Minibinder designs against a C2 domain-containing protein from Phaseoleae

The target was a C2 domain-containing protein from the legume tribe Phaseoleae, possibly a single domain of a longer chain. Its site centred on a β-strand available for backbone pairing, flanked by hydrophobic and charged side chains.

Target sequence: MPNLEFTLLSAEGLHLRGKPANKDVFVVVRADSIASHTTATATGSNGSLSWNEAFMVEVGPHARCVTIEVKCRTGAGERDVGVARIALSDFLGGSGPDLQVMCYRLRDWDGRENGIVNFSVRMVSPTPSPPQATADENDCESSLG

Starting minibinder, 63 residues: PKYEADVPFDEDTDRIVVRLYNSKLKEFKFDREKGKLYIEAEGPVQAYAIKNGRAIKLEVKEV

In silico complex, binder last:
């Protein structure tokens, strides 16, 4: 199974209830419903925050995309700030140790833009494999909005 | 080396992708107000904006 070396860099332009989302913001990253990674909370200013947190994401045999959910902790619990769904095909296309850095729009549950998230991904293979004639079956739900 | 690129980040632009071949990223910043991407990496980079599902190669300038 390939693993993704994922680094959650930063986010910009985050708003919650009409105000910049600056306090106790964290990110949950998962490939489908298997294991997830939750970052530490960050505090920033004017809707800009940095984590610079690296972790491994296991890609199950049926995973098609990675979901990045940005949330903030409040006194009453958690609030959703925004989500991005990234097709695994967006990470593929190179051979060797390519690093891809992405700046991706976040959207709230109404589909409205709410800032951007910056992250990097590198595919990690424990066994060197040449590119195969077998095509990757990358399929992520399209047509979200 | 440090790089800059102008990015047409309008409503039709879904994301920016930067590729580094066998290289390490040192800094990454996208200034949405200026529409300007700032990258520091150990080697050359390629950058793209994905607009309407199509990749537009960005002109990356070393600074």
């Amino acid at each position: 199974m390939p693993n993704l070396e994922f680094t959650l860099l930063s986010a910009e332009g985050l708003h919650l209830r009409g105000k910049p989302a600056n306090k106790d913001v964290f990110v949950v990253v998962r490939a489908d419903s298997i294991a997830s990674h939750t970052t530490a909370t960050a505090t920033g200013s004017n809707g800009s925050l940095s984590w610079n947190e690296a972790f491994m994401v296991e890609v199950g045999p049926h995973a098609r995309c990675v979901t990045i959910e940005v949330k903030c902790r409040t006194g009453a619990g958690e609030r959703d700030v925004g989500v991005a769904r990234i097709a695994l095909s967006d990470f593929l296309g190179g051979s060797g140790p390519d690093l891809q850095v992405m700046c991706y729009r976040l959207r709230d549950w109404d589909g409205r833009e709410n800032g951007i998230v910056n992250f990097s991904v590198r595919m990690v293979s424990p066994t060197p494999s040449p590119p195969q004639a077998t095509a990757d079956e990358n399929d992520c739900e399209s047509s979200l909005g | 080396p440090k790089y800059e690129a102008d990015v047409p980040f309008d409503e039709d632009t879904d994301r920016i992708v930067v590729r580094l071949y066998n290289s390490k990223l040192k800094e990454f910043k996208f200034d949405r107000e200026k529409g300007k991407l700032y990258i520091e990496a150990e080697g050359p980079v390629q950058a793209y904006a994905i607009k309407n599902g199509r990749a537009i190669k960005l002109e990356v300038k070393e600074v």

At the outset, the binder's second strand paired with the target through backbone hydrogen bonds to Leu99, Val101, Cys103 and Arg105. Binder Phe28 and Phe30, on the third strand, covered a patch formed by target Val101, Cys103, Ile116 and Asn118. All structures came from models, and the effects on binding were computed from those interfaces rather than measured. Each design made one change to the reference, meaning the best design up to that point, initially the starting sequence.

1. R19Q changed a second-strand arginine that only grazed target Leu92, Gly93, Leu99 and Gln100. The change was predicted to be neutral. Gln19 rested against target Pro97, and binder Leu20 and Asn22 gained backbone hydrogen bonds with target Asp98. These additions brought no evident advantage, and the reference stayed.

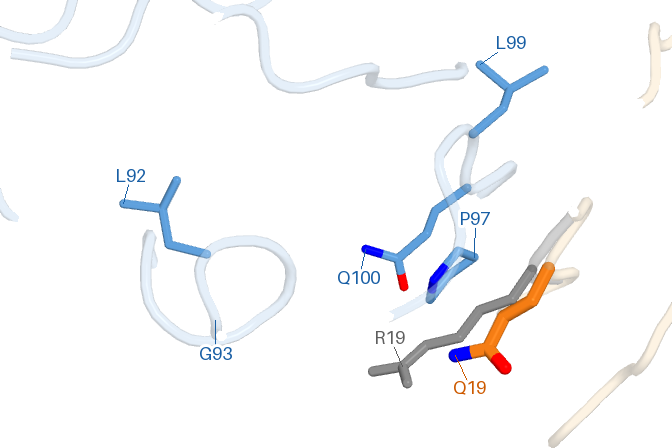
R19Q near target Leu92, Gly93, Pro97, Leu99 and Gln100, with the old side chain gray, the new one orange and target residues blue. The close-ups each come from a single predicted structure, whose polar contacts are dashed; the text counts only contacts that most of the models share.

2. L20E replaced a second-strand leucine that met target Leu99 through both a backbone hydrogen bond and its side chain. Predicted affinity was far lower. Glu20 kept the bond but lost the packing, probably because a carboxylate is a poor partner for leucine. The salt bridge from binder Lys29 to target Glu12 also disappeared, as did binder Arg32's contact with target Ile116.

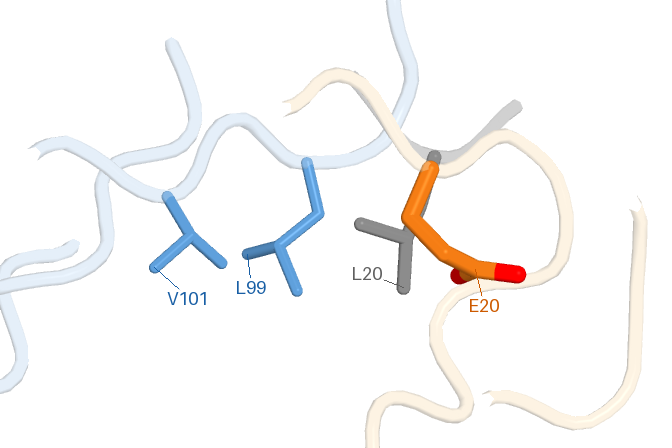
L20E beside target Leu99 and Val101.

3. R15E reversed the charge of a second-strand arginine that formed a salt bridge with target Asp90 and lay against Tyr104. This was predicted to diminish binding. Glu15 still reached Tyr104 but put its negative charge near Asp90, so repulsion likely replaced attraction. A new hydrogen bond from binder Arg19 to target Gln100 did not make up the difference.

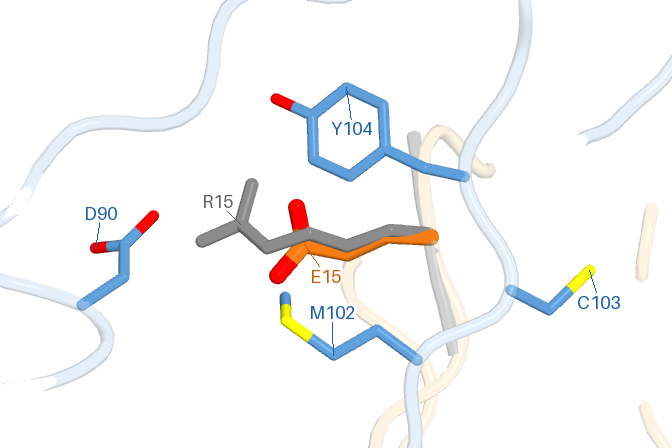
R15E among target Asp90, Met102, Cys103 and Tyr104.

4. L25M exchanged a loop leucine resting on target Val101 for methionine. The predicted effect was strongly negative. Met25 still touched Val101, and although the Lys29 salt bridge was lost, the contacts did little to explain so large a drop. Branched leucine may have filled the space better than a flexible, unbranched chain.

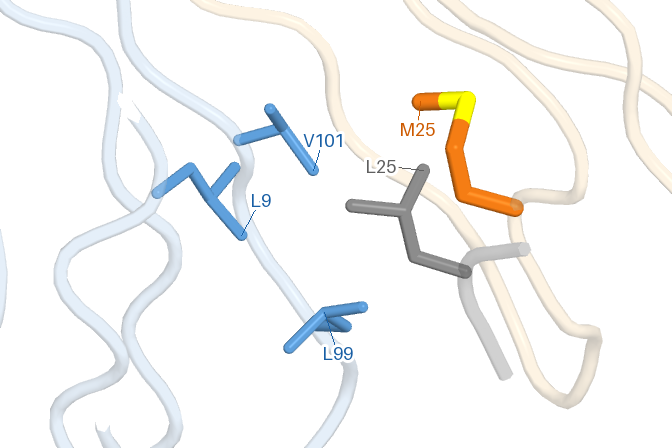
L25M with target Leu9, Leu99 and Val101.

5. V18Y put an aromatic ring in place of a second-strand valine whose backbone paired with target Val101. The change was predicted to be highly deleterious. The pairing survived, but neighbouring contacts shifted: binder Phe9 reached target Cys103 and Tyr104, binder Phe30 reached target Glu12, and binder Arg32 left target Ile116. The Lys29 bridge went too. Tyrosine was probably too bulky to fit without disturbing its surroundings.

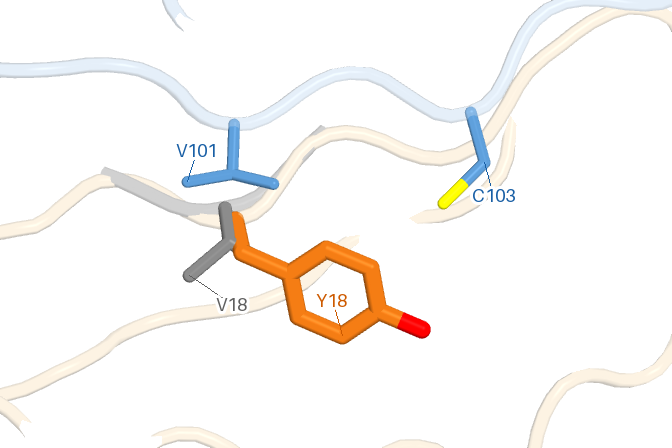
V18Y opposite target Val101 and Cys103.

6. E11D shortened an acidic loop residue that had only marginal contact with target Arg105. Predicted affinity was essentially unchanged. Asp11 was just as peripheral and carried the same charge, which presumably left the interface with little to respond to.

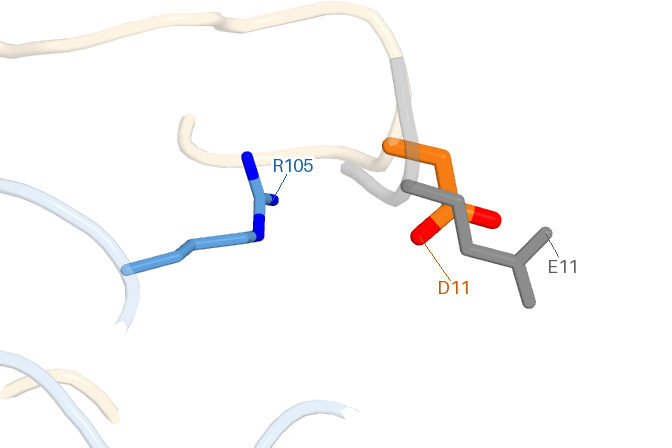
E11D near target Arg105.

7. S23Q lengthened a loop serine that had no consistent contact with the target. The predicted effect was negligible. Gln23 brushed target Pro97 and Leu99, and binder Tyr21 settled against Pro97, while binder Leu20 lost its packing with Leu99. The Lys29 bridge vanished here as well, suggesting that its loss alone need not be costly.

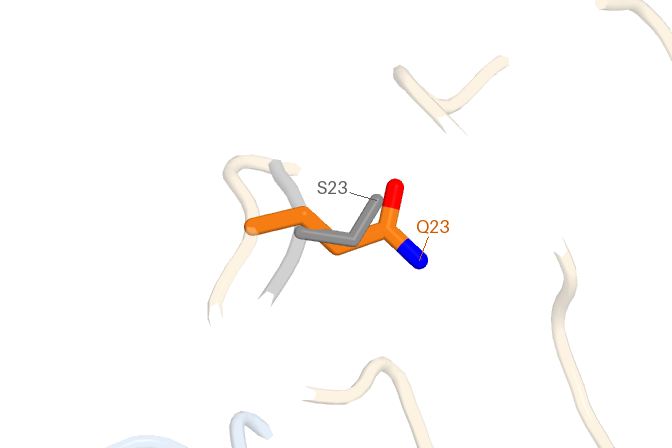
S23Q, with no target residue close enough to be drawn.

8. S23E placed an acid at the same loop position, where serine had stood clear of the target. It was predicted to diminish binding. Glu23 formed a salt bridge with target Arg122 and lay against Leu99, while the Lys29 bridge was lost. Since similarly sized glutamine was tolerated, the charge was the likelier problem, perhaps because holding it beside a leucine cost more than the new ion pair returned.

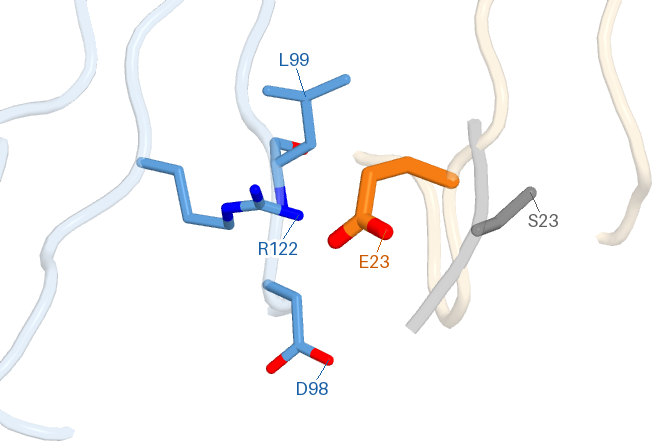
S23E with target Asp98, Leu99 and Arg122.

9. D10A removed the carboxylate from a loop residue that made a backbone hydrogen bond to target Arg105. Predicted affinity was much lower. Ala10 hardly reached Arg105, binder Glu11 took over the bond, and binder Phe9 lost its contacts with target Arg105 and Ile116. Aspartate often stabilizes turns, and here it may have held the loop in the shape that presented Phe9 to the target.

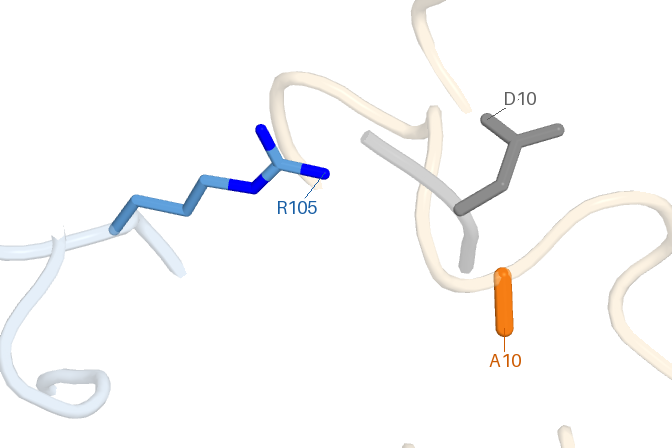
D10A beside target Arg105.

10. K29R swapped the third-strand lysine that bridged to target Glu12 for another basic residue. The swap was predicted to be neutral. Arg29 made only slight contact with Glu12, so a well-formed ion pair appeared dispensable, at least while the positive charge remained nearby.

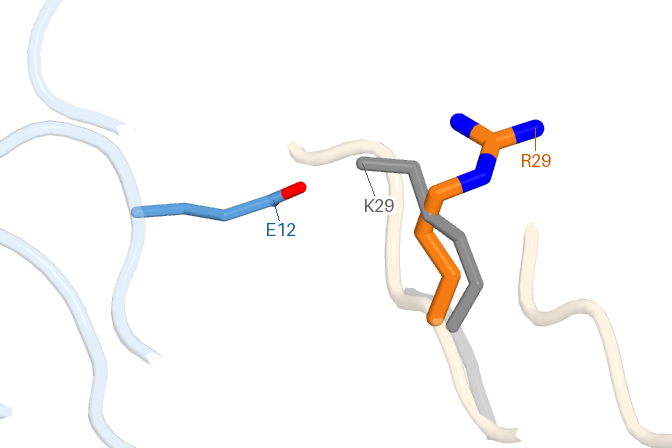
K29R near target Glu12.

11. D14E extended an aspartate at the start of the second strand, whose backbone paired with target Arg105. Predicted affinity stayed about level. Glu14 only skimmed target Tyr104 and Arg105, and both the backbone bond and the Lys29 bridge were absent. Pairing at this end of the strand seemed to contribute little.

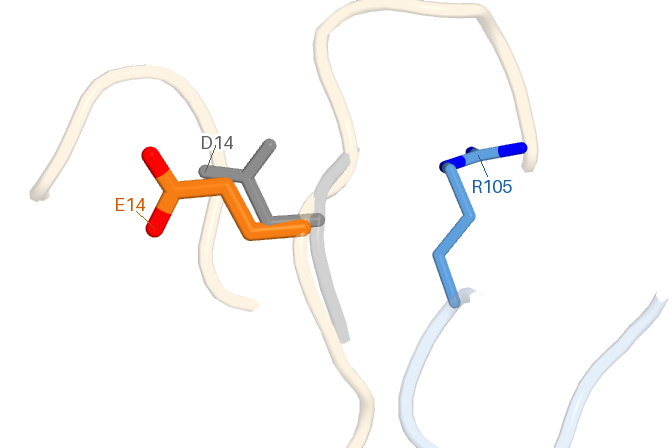
D14E next to target Arg105.

12. D14P introduced proline at that same aspartate, the backbone partner of target Arg105. The predicted effect was negative. Pro14 kept the hydrogen bond, so the contacts offered no explanation. Proline may have constrained the entry into the strand, or the loss of an acid near Arg105 may have mattered; glutamate would have avoided both problems.

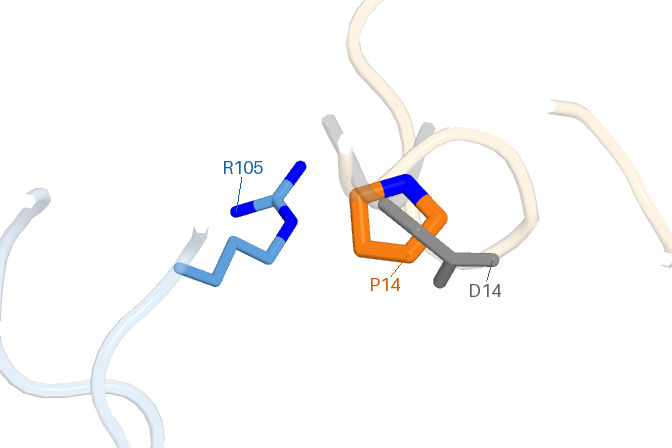
D14P next to target Arg105.

13. V18Q substituted a longer, polar side chain for the valine whose backbone bonded to target Val101. This was predicted to be deleterious. Gln18 preserved the bond and added side-chain contact with Val101, but binder Arg32 left target Ile116 and the Lys29 bridge broke. Together with the larger penalty for tyrosine, this suggested that the position suited a compact, hydrophobic residue that favors strands.

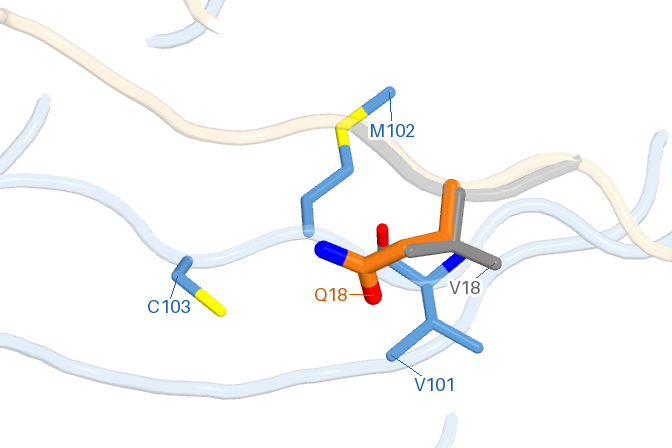
V18Q opposite target Val101, Met102 and Cys103.

14. F9W enlarged the loop phenylalanine that lay against target Arg105 and Ile116. The change was predicted to boost binding, and this design became the reference. Trp9 had the same partners. Its broader indole ring probably covered Ile116 more fully and offered a better face for the arginine, whose positive charge can interact favorably with aromatic rings.

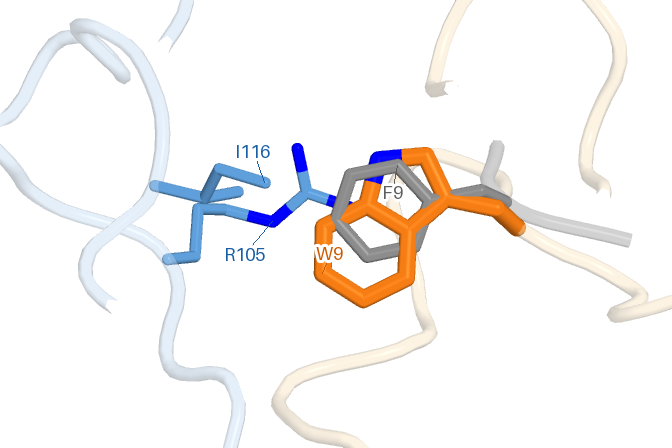
F9W against target Arg105 and Ile116.

15. K29E, made with Trp9 in place, reversed the charge of the lysine paired with target Glu12. Predicted affinity was sharply lower. Glu29 had no persistent target contact, and binder Phe30 lost its hold on target Ile116, although binder Arg15 gained a hydrogen bond to target Tyr104. Because neutral designs had also lost the bridge, repulsion from Glu12 and disturbed packing were more plausible causes than the missing ion pair.

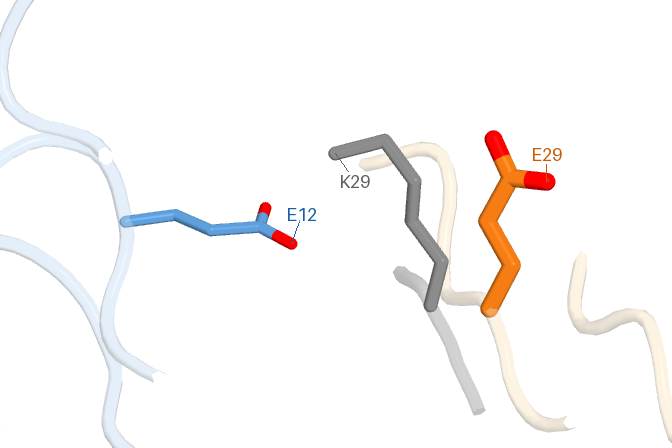
K29E with target Glu12.

16. I16M replaced a second-strand isoleucine that engaged target Cys103 through both backbone pairing and side-chain packing. It was predicted to diminish binding. Met16 retained both interactions, and only the Lys29 bridge dropped out, leaving the result largely unexplained. Isoleucine's β-branched shape may have supported the strand and fitted Cys103 better.

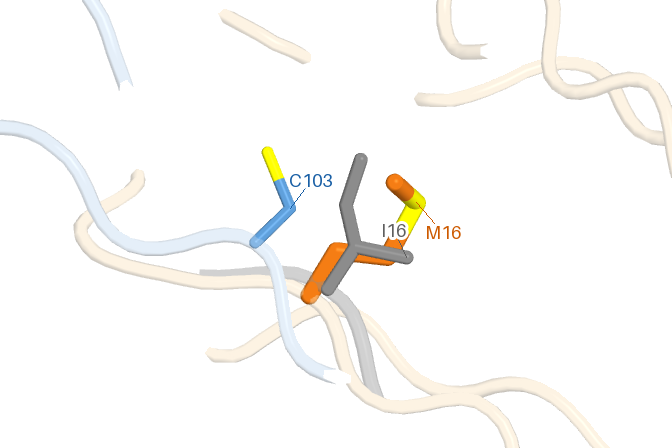
I16M against target Cys103.

17. Y21I removed the aromatic ring from a second-strand residue that rested against target Pro97 in the reference. The predicted effect was neutral. Ile21 made only glancing contact with target Asp98, and binder Arg15 gained a hydrogen bond to target Tyr104. The ring, at the edge of the site, did not appear essential.

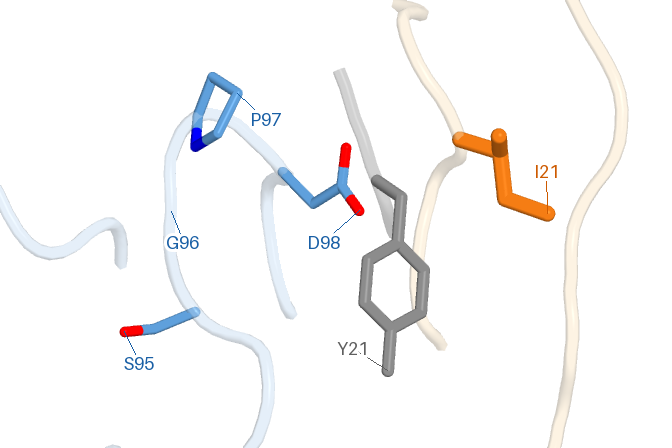
Y21I near target Ser95, Gly96, Pro97 and Asp98.

18. D14E was tried again, now alongside Trp9, with Asp14 still paired to the backbone of target Arg105. Predicted affinity was about the same as for the reference. Glu14 once more gave up the bond and only grazed target Tyr104 and Arg105, supporting the view that this link was expendable.

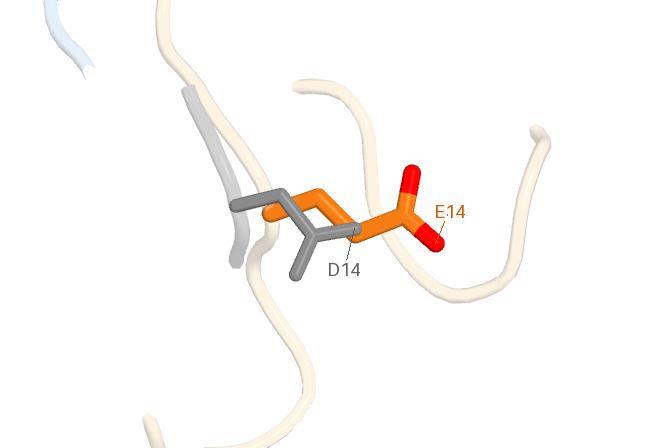
D14E in the Trp9 background, with no target residue close enough to be drawn.

19. R15Y put tyrosine in place of the arginine that bridged to target Asp90 and leaned on Tyr104. The change was predicted to be beneficial, and the design became the reference. Tyr15 hydrogen-bonded to Asp90 and nestled against target Asp90, Met102 and Tyr104, while binder Asp14 lost its backbone bond to target Arg105. Tyrosine likely served both parts of this surface, donating a hydrogen bond to the acid, which glutamate could not, and covering more nonpolar area than arginine.

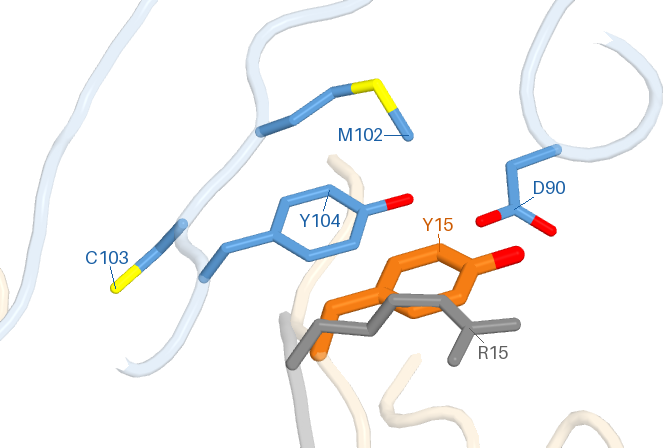
R15Y among target Asp90, Met102, Cys103 and Tyr104.

The best design overall carried F9W+R15Y. Its predicted affinity was far higher than that of the starting design, and its interface was modelled with confidence.

Final sequence: PKYEADVPWDEDTDYIVVRLYNSKLKEFKFDREKGKLYIEAEGPVQAYAIKNGRAIKLEVKEV

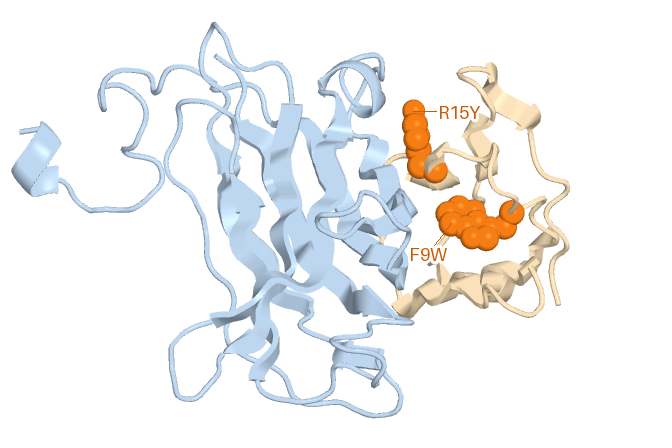
The final complex, with the target pale blue, the binder pale orange and the side chains changed by F9W+R15Y as orange spheres.

The predictions favored a binder that paired its strand with target Leu99, Val101 and Cys103, using branched hydrophobic residues: Leu20, Val18 and Ile16, backed by Leu25 in the following loop. They also favored aromatic residues near the start of that strand, with binder Trp9 over target Arg105 and Ile116, and binder Tyr15 spanning target Asp90, Met102 and Tyr104. Binder Asp10 appeared important for positioning its loop. Binder Phe28 and Phe30 covered the hydrophobic patch, and binder Arg32 paired with target Glu113, but these were never varied. Binder positions 11, 19 and 21 accepted the substitutions tried, as did position 14 with glutamate, 23 with glutamine and 29 with arginine.

The predictions argued against acids at binder positions 15 and 29, which faced target Asp90 and Glu12, and at 20 and 23, beside target Leu99. They also disfavored larger residues at 18, methionine at 16 or 25, alanine at 10 and proline at 14. Overall, they favored well-fitted hydrophobic and aromatic side chains around an intact central strand pairing over additional salt bridges at the rim.